# Designing a minibinder against ureidoglycolate lyase

The target is a bacterial ureidoglycolate lyase.

Target sequence: MAILMKDIPLIKAVPETIEAYGKFLGKPDRKPTLERGDIDYYHNIAPSGDFTKYPVSSFLICHKHDFILKRVERHKFTEETFIPLEGHSLMILGKKGELKEENLVAVYMDGSWGIQLYRGTWHFAPFPLDPLATFILLSGRDSGPDIEVCDVKQRKMPLPQSWGMI

Starting binder sequence: MSPEIEDIIRRLKKYLEQYKNFDIKVEYDEDSEEFIVTKTLKSSGEKERHPLDREVAEDFLERAEQ

Predicted structure:
Amino acid sequence: MAILMKDIPLIKAVPETIEAYGKFLGKPDRKPTLERGDIDYYHNIAPSGDFTKYPVSSFLICHKHDFILKRVERHKFTEETFIPLEGHSLMILGKKGELKEENLVAVYMDGSWGIQLYRGTWHFAPFPLDPLATFILLSGRDSGPDIEVCDVKQRKMPLPQSWGMI
Amino acid sequence: MSPEIEDIIRRLKKYLEQYKNFDIKVEYDEDSEEFIVTKTLKSSGEKERHPLDREVAEDFLERAEQ
Repeated sequence: MAILMKDIPLIKAVPETIEAYGKFLGKPDRKPTLERGDIDYYHNIAPSGDFTKYPVSSFLICHKHDFILKRVERHKFTEETFIPLEGHSLMILGKKGELKEENLVAVYMDGSWGIQLYRGTWHFAPFPLDPLATFILLSGRDSGPDIEVCDVKQRKMPLPQSWGMI
Repeated sequence: MSPEIEDIIRRLKKYLEQYKNFDIKVEYDEDSEEFIVTKTLKSSGEKERHPLDREVAEDFLERAEQ
């Protein structure tokens, strides 16, 4: 019996683990491209997304609610980028391809990094720990119709007190 | 309604109806000159409304019909 069918596992939020789902948008594990006394600058941490001919920026407010996953979604044509602005949250991720609910994972977004989801990465809007969490979303002007949604069997999500421990 | 608009409506609906979790409605609003895609999730009845101007609708179809 696979233990994964009971709880959605929490994974570390580092480039090596995130790269299965999308591009890690945070401080890379390398020397800065340019060092000055007042900045460390890292050039080209990810290519601009392949959003569409018509890229846009959007603002997302996630309101706190029960930590119950009922659905996941994916975008077929576009990458979608989540850049945190405020709050701490849990994001559910699944590898692109056929949805395998037993392989869904959770990652804690502490506000210091974002993710550029690959086309087809299964996910859902982040679950805030705080009353809300806010994001800039980068996508295509027309990513709404591109969304595929699947209902999933409910499973326990990692408890909020465990999110920062790994 | 022009034959071109009717064709775009038909193609949008045809493509989007493959997503069996939704009921799909596509309308054209003459005043705003937009295609209104309404996706109703069958499990909950929740609706999403996505207005698309013609340029965006045509770009969507170009990718969808690849």

All structures and outcomes here are computed rather than measured, with each effect judged by comparing predicted interfaces.

1. Does predicted binding rise when the starting binder, our first reference, takes F22Y in strand 1, L52K in strand 3 and F60I in helix 2? No, it falls. In the reference, Phe22 lies against target Val149, Leu52 against target Pro145, and Phe60 against target Phe77, Asp142 and Pro145. The variant cannot be placed reliably and is dropped. Disturbed nonpolar packing around the proline is a plausible cause, but no single change can be blamed.

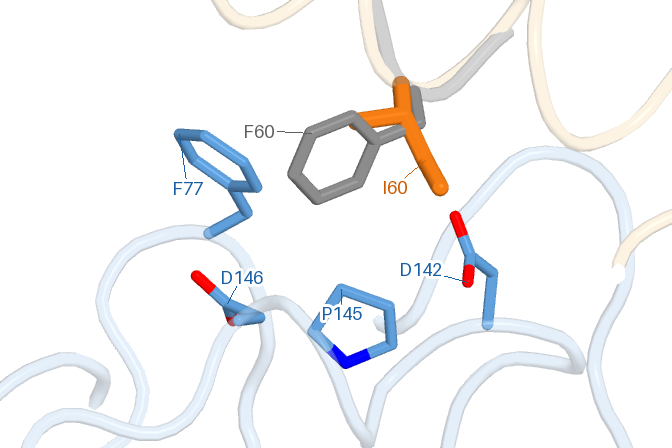
F60I, with the variant laid onto the reference pose, showing the old side chain in gray, the new one in orange and target Phe77, Asp142, Pro145 and Asp146 in blue. Throughout, dashed lines are the polar contacts of just the one model drawn; the text follows the consensus of the predictions, so the two can differ.

2. Is the helix 2 combination E55F, V56Y and R63N predicted to enhance affinity, reduce it or leave it alone? It reduces it, so the reference stays. Originally Glu55 only grazes target Tyr54, Val56 meets target Arg141 and Asp142, and Arg63 rests on target Thr52 and Phe77. The variant has no dependable pose, so its contacts cannot tell us which change is responsible.

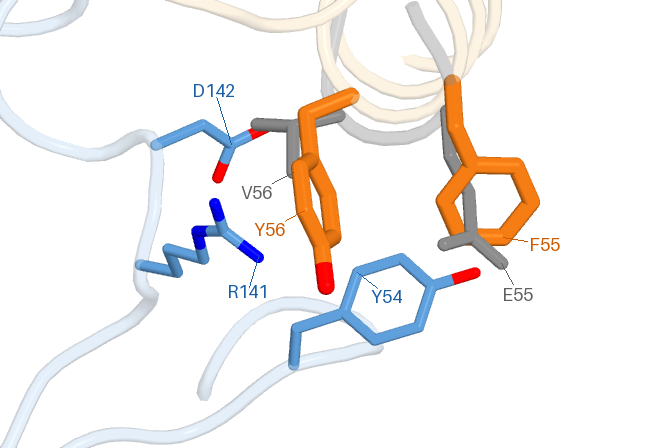
V56Y and E55F beside target Tyr54, Arg141 and Asp142.

3. Does Y15Q, in helix 1, improve or worsen predicted binding? Neither; it looks neutral and is not kept. Tyr15 hydrogen-bonds to target Lys76 and leans on target Phe77, whereas glutamine finds no lasting partner. Binder Tyr19 gains contacts with target Asp146 and Ile147, while binder Leu41 and Phe60 lose some packing. These shifts may balance out, or Tyr15 may contribute little.

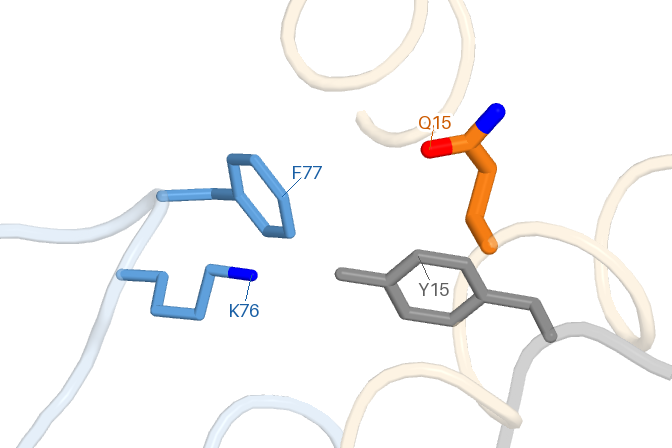
Y15Q beside target Lys76 and Phe77.

4. Does modelled binding rise after R63E in helix 2? No, it stays flat, and Arg63 is retained. Glutamate loses the contact with target Thr52 but still touches target Phe77, while binder Phe60 trades target Asp142 for Asp146. A tolerated charge reversal suggests that positive charge is not essential here.

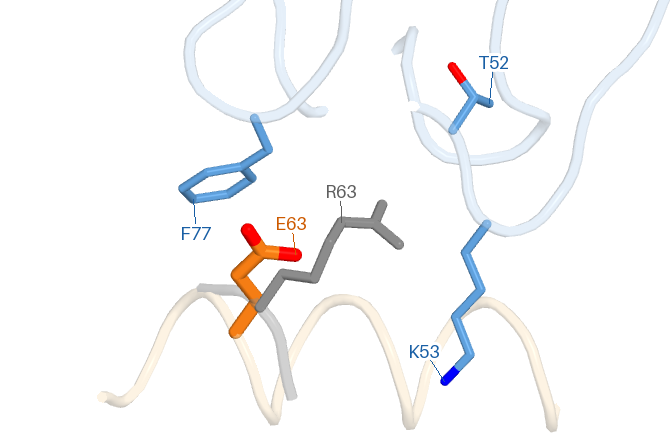
R63E with target Thr52, Lys53 and Phe77.

5. How should E46Y, in strand 3, be classed: affinity-enhancing, affinity-reducing or neutral? It is predicted to be affinity-enhancing, and this variant becomes the reference. Glu46 has no stable partner, but tyrosine reaches target Arg71 and Val149, and binder Ser44 gains hydrogen bonds to target Asp151. A broad ring suits valine and the flat face of arginine, which probably outweighs the packing lost by binder Leu41 and Phe60.

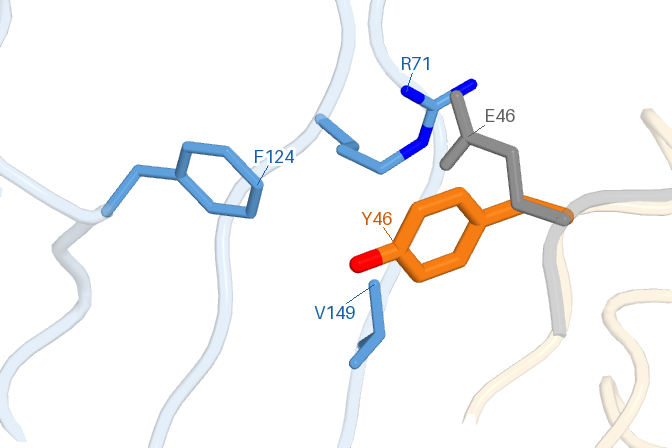
E46Y, with the old binder laid onto the new pose, near target Arg71, Phe124 and Val149.

6. Is predicted binding better or worse with F60L in helix 2? It is worse, and Phe60 stays. Its ring spans target Phe77, Pro145 and Asp146, and with leucine the binder has no trustworthy placement. Leucine is also hydrophobic, so this isolated change suggests that the site needs the size or flat shape of an aromatic ring.

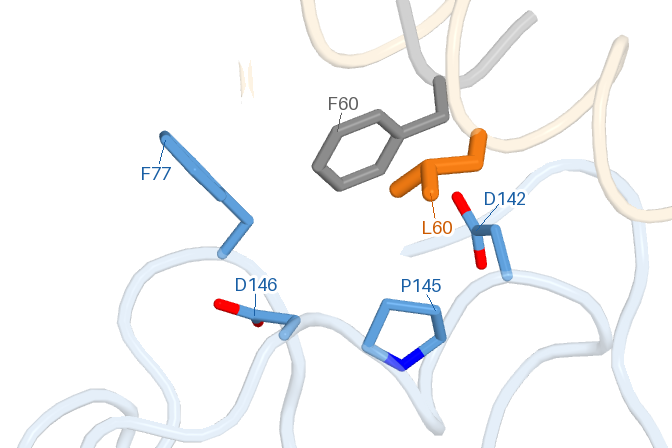
F60L among target Phe77, Asp142, Pro145 and Asp146.

7. Is binding expected to rise after Y15S in helix 1? No, it stays level, and the reference is unchanged. Serine gives up the tyrosine's hydrogen bond to target Lys76 and makes no persistent contact of its own. Together with Y15Q, this suggests that the bond from position 15 is dispensable.

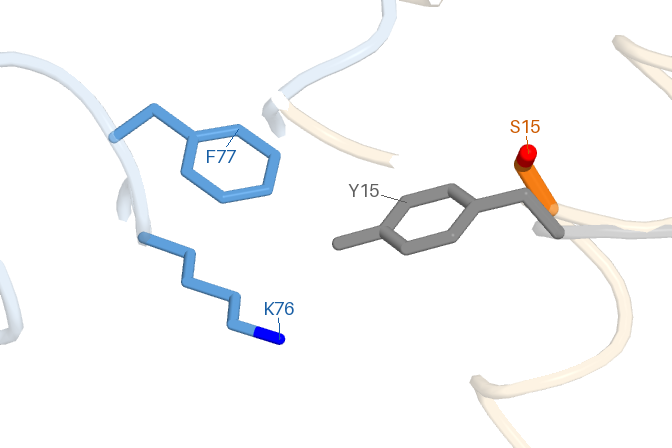
Y15S near target Lys76 and Phe77.

8. Does K39R, in strand 2, enhance, reduce or preserve predicted affinity? It reduces it and is discarded. Lys39 hydrogen-bonds to the target backbone at Gly144, Pro145 and Ile147. Arginine bonds only to Ile147 and shifts its packing there from Pro145, while binder Phe22 loses touch with target Glu148. Since the charge is conserved, the bulkier tip may simply fit this target loop less well.

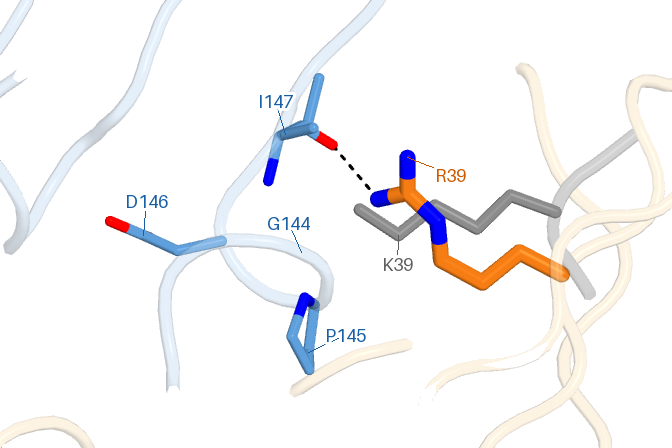
K39R beside target Gly144, Pro145, Asp146 and Ile147.

9. Do K39E and L41F in strand 2, with D59R in helix 2, improve or worsen modelled binding? They worsen it greatly, and none is kept. In the reference, Lys39 bonds to the target loop's backbone, Leu41 touches target Val149, and Asp59 forms a salt bridge with target Lys53. Glutamate facing backbone carbonyls and arginine facing lysine could both be repelled, but the variant's pose is too uncertain to confirm either idea.

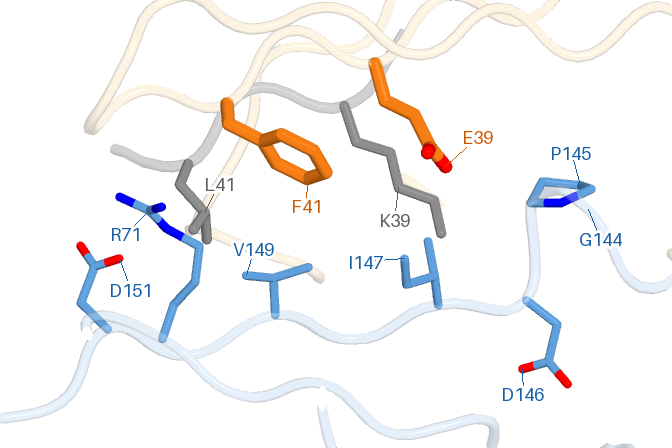
K39E and L41F with target Arg71, Gly144 to Ile147, Val149 and Asp151.

10. Does predicted binding rise after L16Y in helix 1? Yes, it rises sharply, giving a new reference. Leucine merely rests against target Pro145, whereas tyrosine hydrogen-bonds to that residue's backbone. Binder Gln18 also gains a bond to target Lys76 and binder Glu48 meets target Val149, although binder Tyr15 and Phe22 lose contacts. Tyrosine's reach and hydroxyl probably help anchor the target loop.

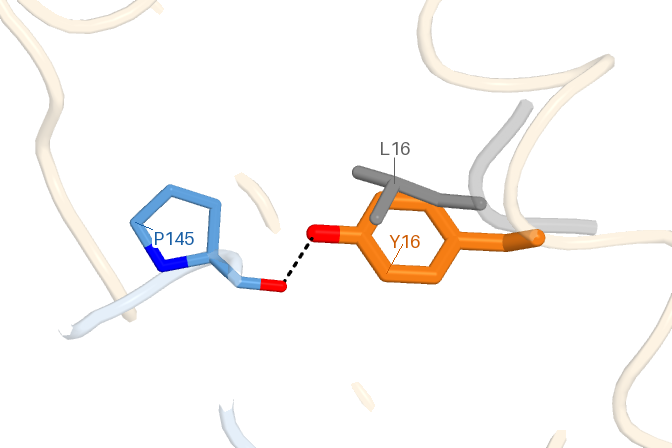
L16Y next to target Pro145.

11. Is Y19M, in the loop after helix 1, enhancing, reducing or neutral for computed affinity? It is strongly reducing, so Tyr19 stays. The tyrosine lies along target Glu148, while methionine holds no steady contact. Hydrogen bonds also vanish from binder Gln18, Lys39 and Arg63 to target Lys76, Gly144 and Phe77, respectively. Such scattered losses suggest that the ring helps seat the whole binder.

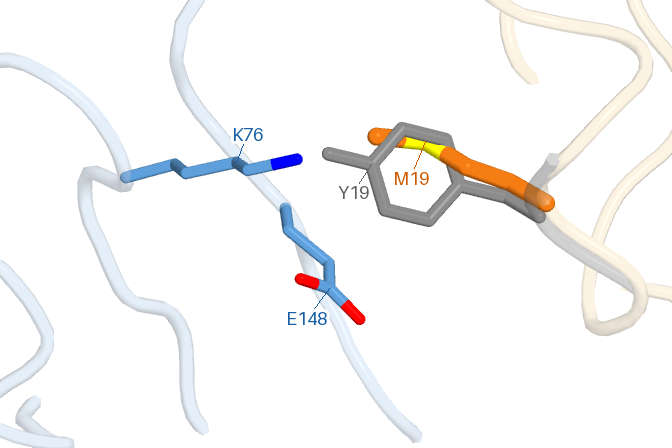
Y19M with target Lys76 and Glu148.

12. Does R63K, in helix 2, help or hurt predicted binding? Neither, and the reference stands. Lysine keeps the salt bridge that arginine now makes with target Asp142, but loses its packing and backbone hydrogen bond with target Phe77. Nearby salt bridges rearrange, perhaps in compensation: binder Asp53 picks up target Arg141, and binder Asp59 moves from that partner to target Lys53.

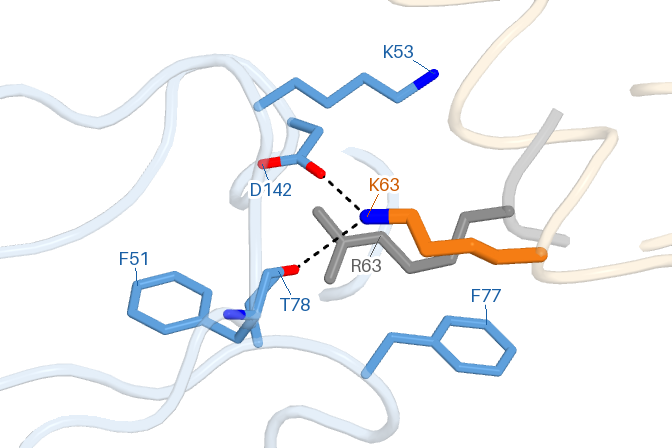
R63K among target Phe51, Lys53, Phe77, Thr78 and Asp142.

13. Does modelled binding rise with N21H in the loop before strand 1, L52F in strand 3 and E62L in helix 2? Yes, it rises, and all three enter the reference. His21 keeps asparagine's hydrogen bond to the backbone of target Val149 and adds packing against target Glu148 and Cys150. Phe52 stays on target Pro145, which binder Val56 now also touches, while Leu62 gives up a salt bridge to target Lys53. The added rings may fill the interface better, but the credit cannot be divided.

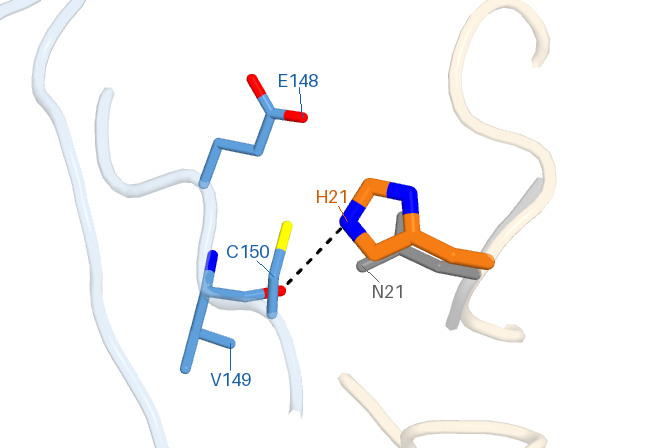
N21H beside target Glu148, Val149 and Cys150.

14. Is V56E, in helix 2, expected to enhance affinity, reduce it or make no difference? It reduces it and is set aside. Valine touches target Arg141 and Pro145, whereas glutamate touches only the arginine and forms no salt bridge with it. Nonpolar cover for the proline seems more useful here than an opposite charge near the arginine.

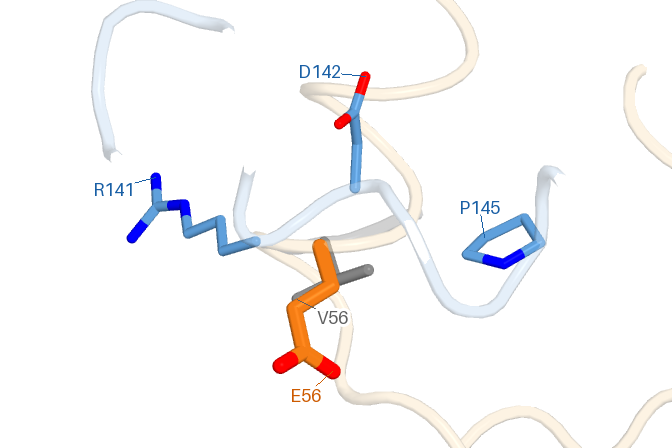
V56E near target Arg141, Asp142 and Pro145.

15. Do Y16L and Q18E in helix 1, with H21N in the following loop, improve or worsen predicted binding? They worsen it, so the reference holds. Leu16 only brushes target Pro145 and cannot bond to its backbone, and Glu18 loses the hydrogen bond to target Lys76. Asn21 still bonds to target Val149 but lacks histidine's packing. The result agrees with the earlier gain from L16Y, though the other changes may contribute.

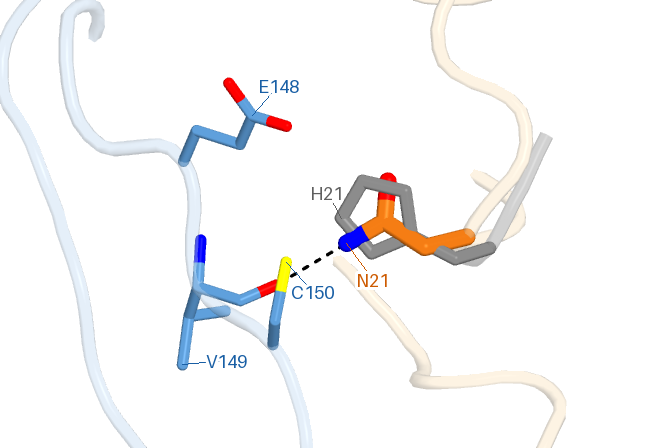
H21N with target Glu148, Val149 and Cys150.

16. Does computed binding rise after F52Y in strand 3 with V56E and F60I in helix 2? No, it falls steeply, and the variant is dropped. All three original side chains gather around target Pro145, and without them no convincing pose emerges. V56E is already unfavorable alone, and losing the ring at position 60 probably adds to the damage. The effect of F52Y remains unknown.

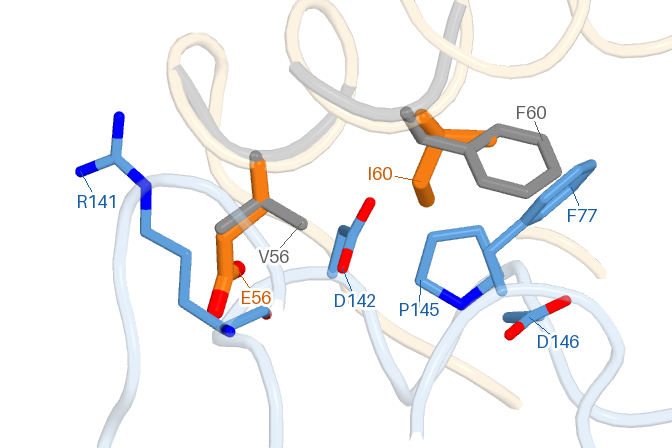
F60I and V56E, with the variant laid onto the reference pose, near target Phe77, Arg141, Asp142, Pro145 and Asp146.

17. Is K39M, in strand 2, affinity-enhancing, affinity-reducing or neutral? It is predicted to be enhancing and is carried forward. Lysine's hydrogen bond to the backbone of target Ile147 gives way to methionine packing against that residue. Binder Phe22 regains target Glu148, and binder Glu48 no longer sits close to the like-charged target Glu73. A slim, neutral chain may fit here without the cost of burying a charge, which would also agree with the arginine and glutamate variants.

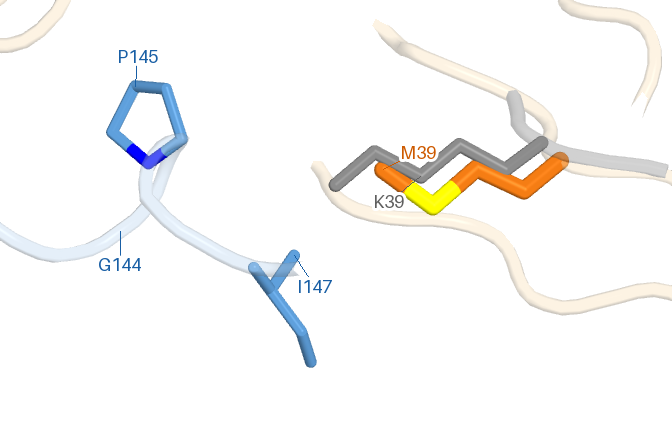
K39M beside target Gly144, Pro145 and Ile147.

This last variant is the best overall. It carries L16Y, N21H, K39M, E46Y, L52F and E62L, and its predicted binding is far better than that of the starting design.

Final binder sequence: MSPEIEDIIRRLKKYYEQYKHFDIKVEYDEDSEEFIVTMTLKSSGYKERHPFDREVAEDFLLRAEQ

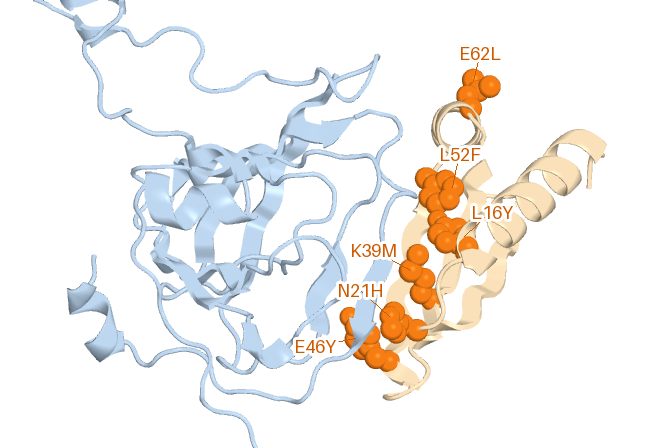
The whole final complex, with the target in pale blue, the binder in pale orange and the side chains that differ from the start as orange spheres.

The predictions favor a binder that surrounds the target loop at Pro145 and follows the adjoining strand from Glu148 to Asp151. Aromatic binder residues carry much of this interface: Tyr16 bonds to the backbone of target Pro145, Tyr19 lies on target Glu148, Tyr46 covers target Arg71, and Phe60 bridges target Phe77 and the loop. They also favor nonpolar side chains at binder positions 39 and 56, with methionine against target Ile147 and valine against target Pro145. Binder His21, Phe52 and Leu62 are supported only as a group, while positions 15 and 63 tolerate the single changes tried. The changes to avoid, according to these models, are removing the rings at binder positions 16, 19 or 60, placing arginine at 39 and placing glutamate at 56.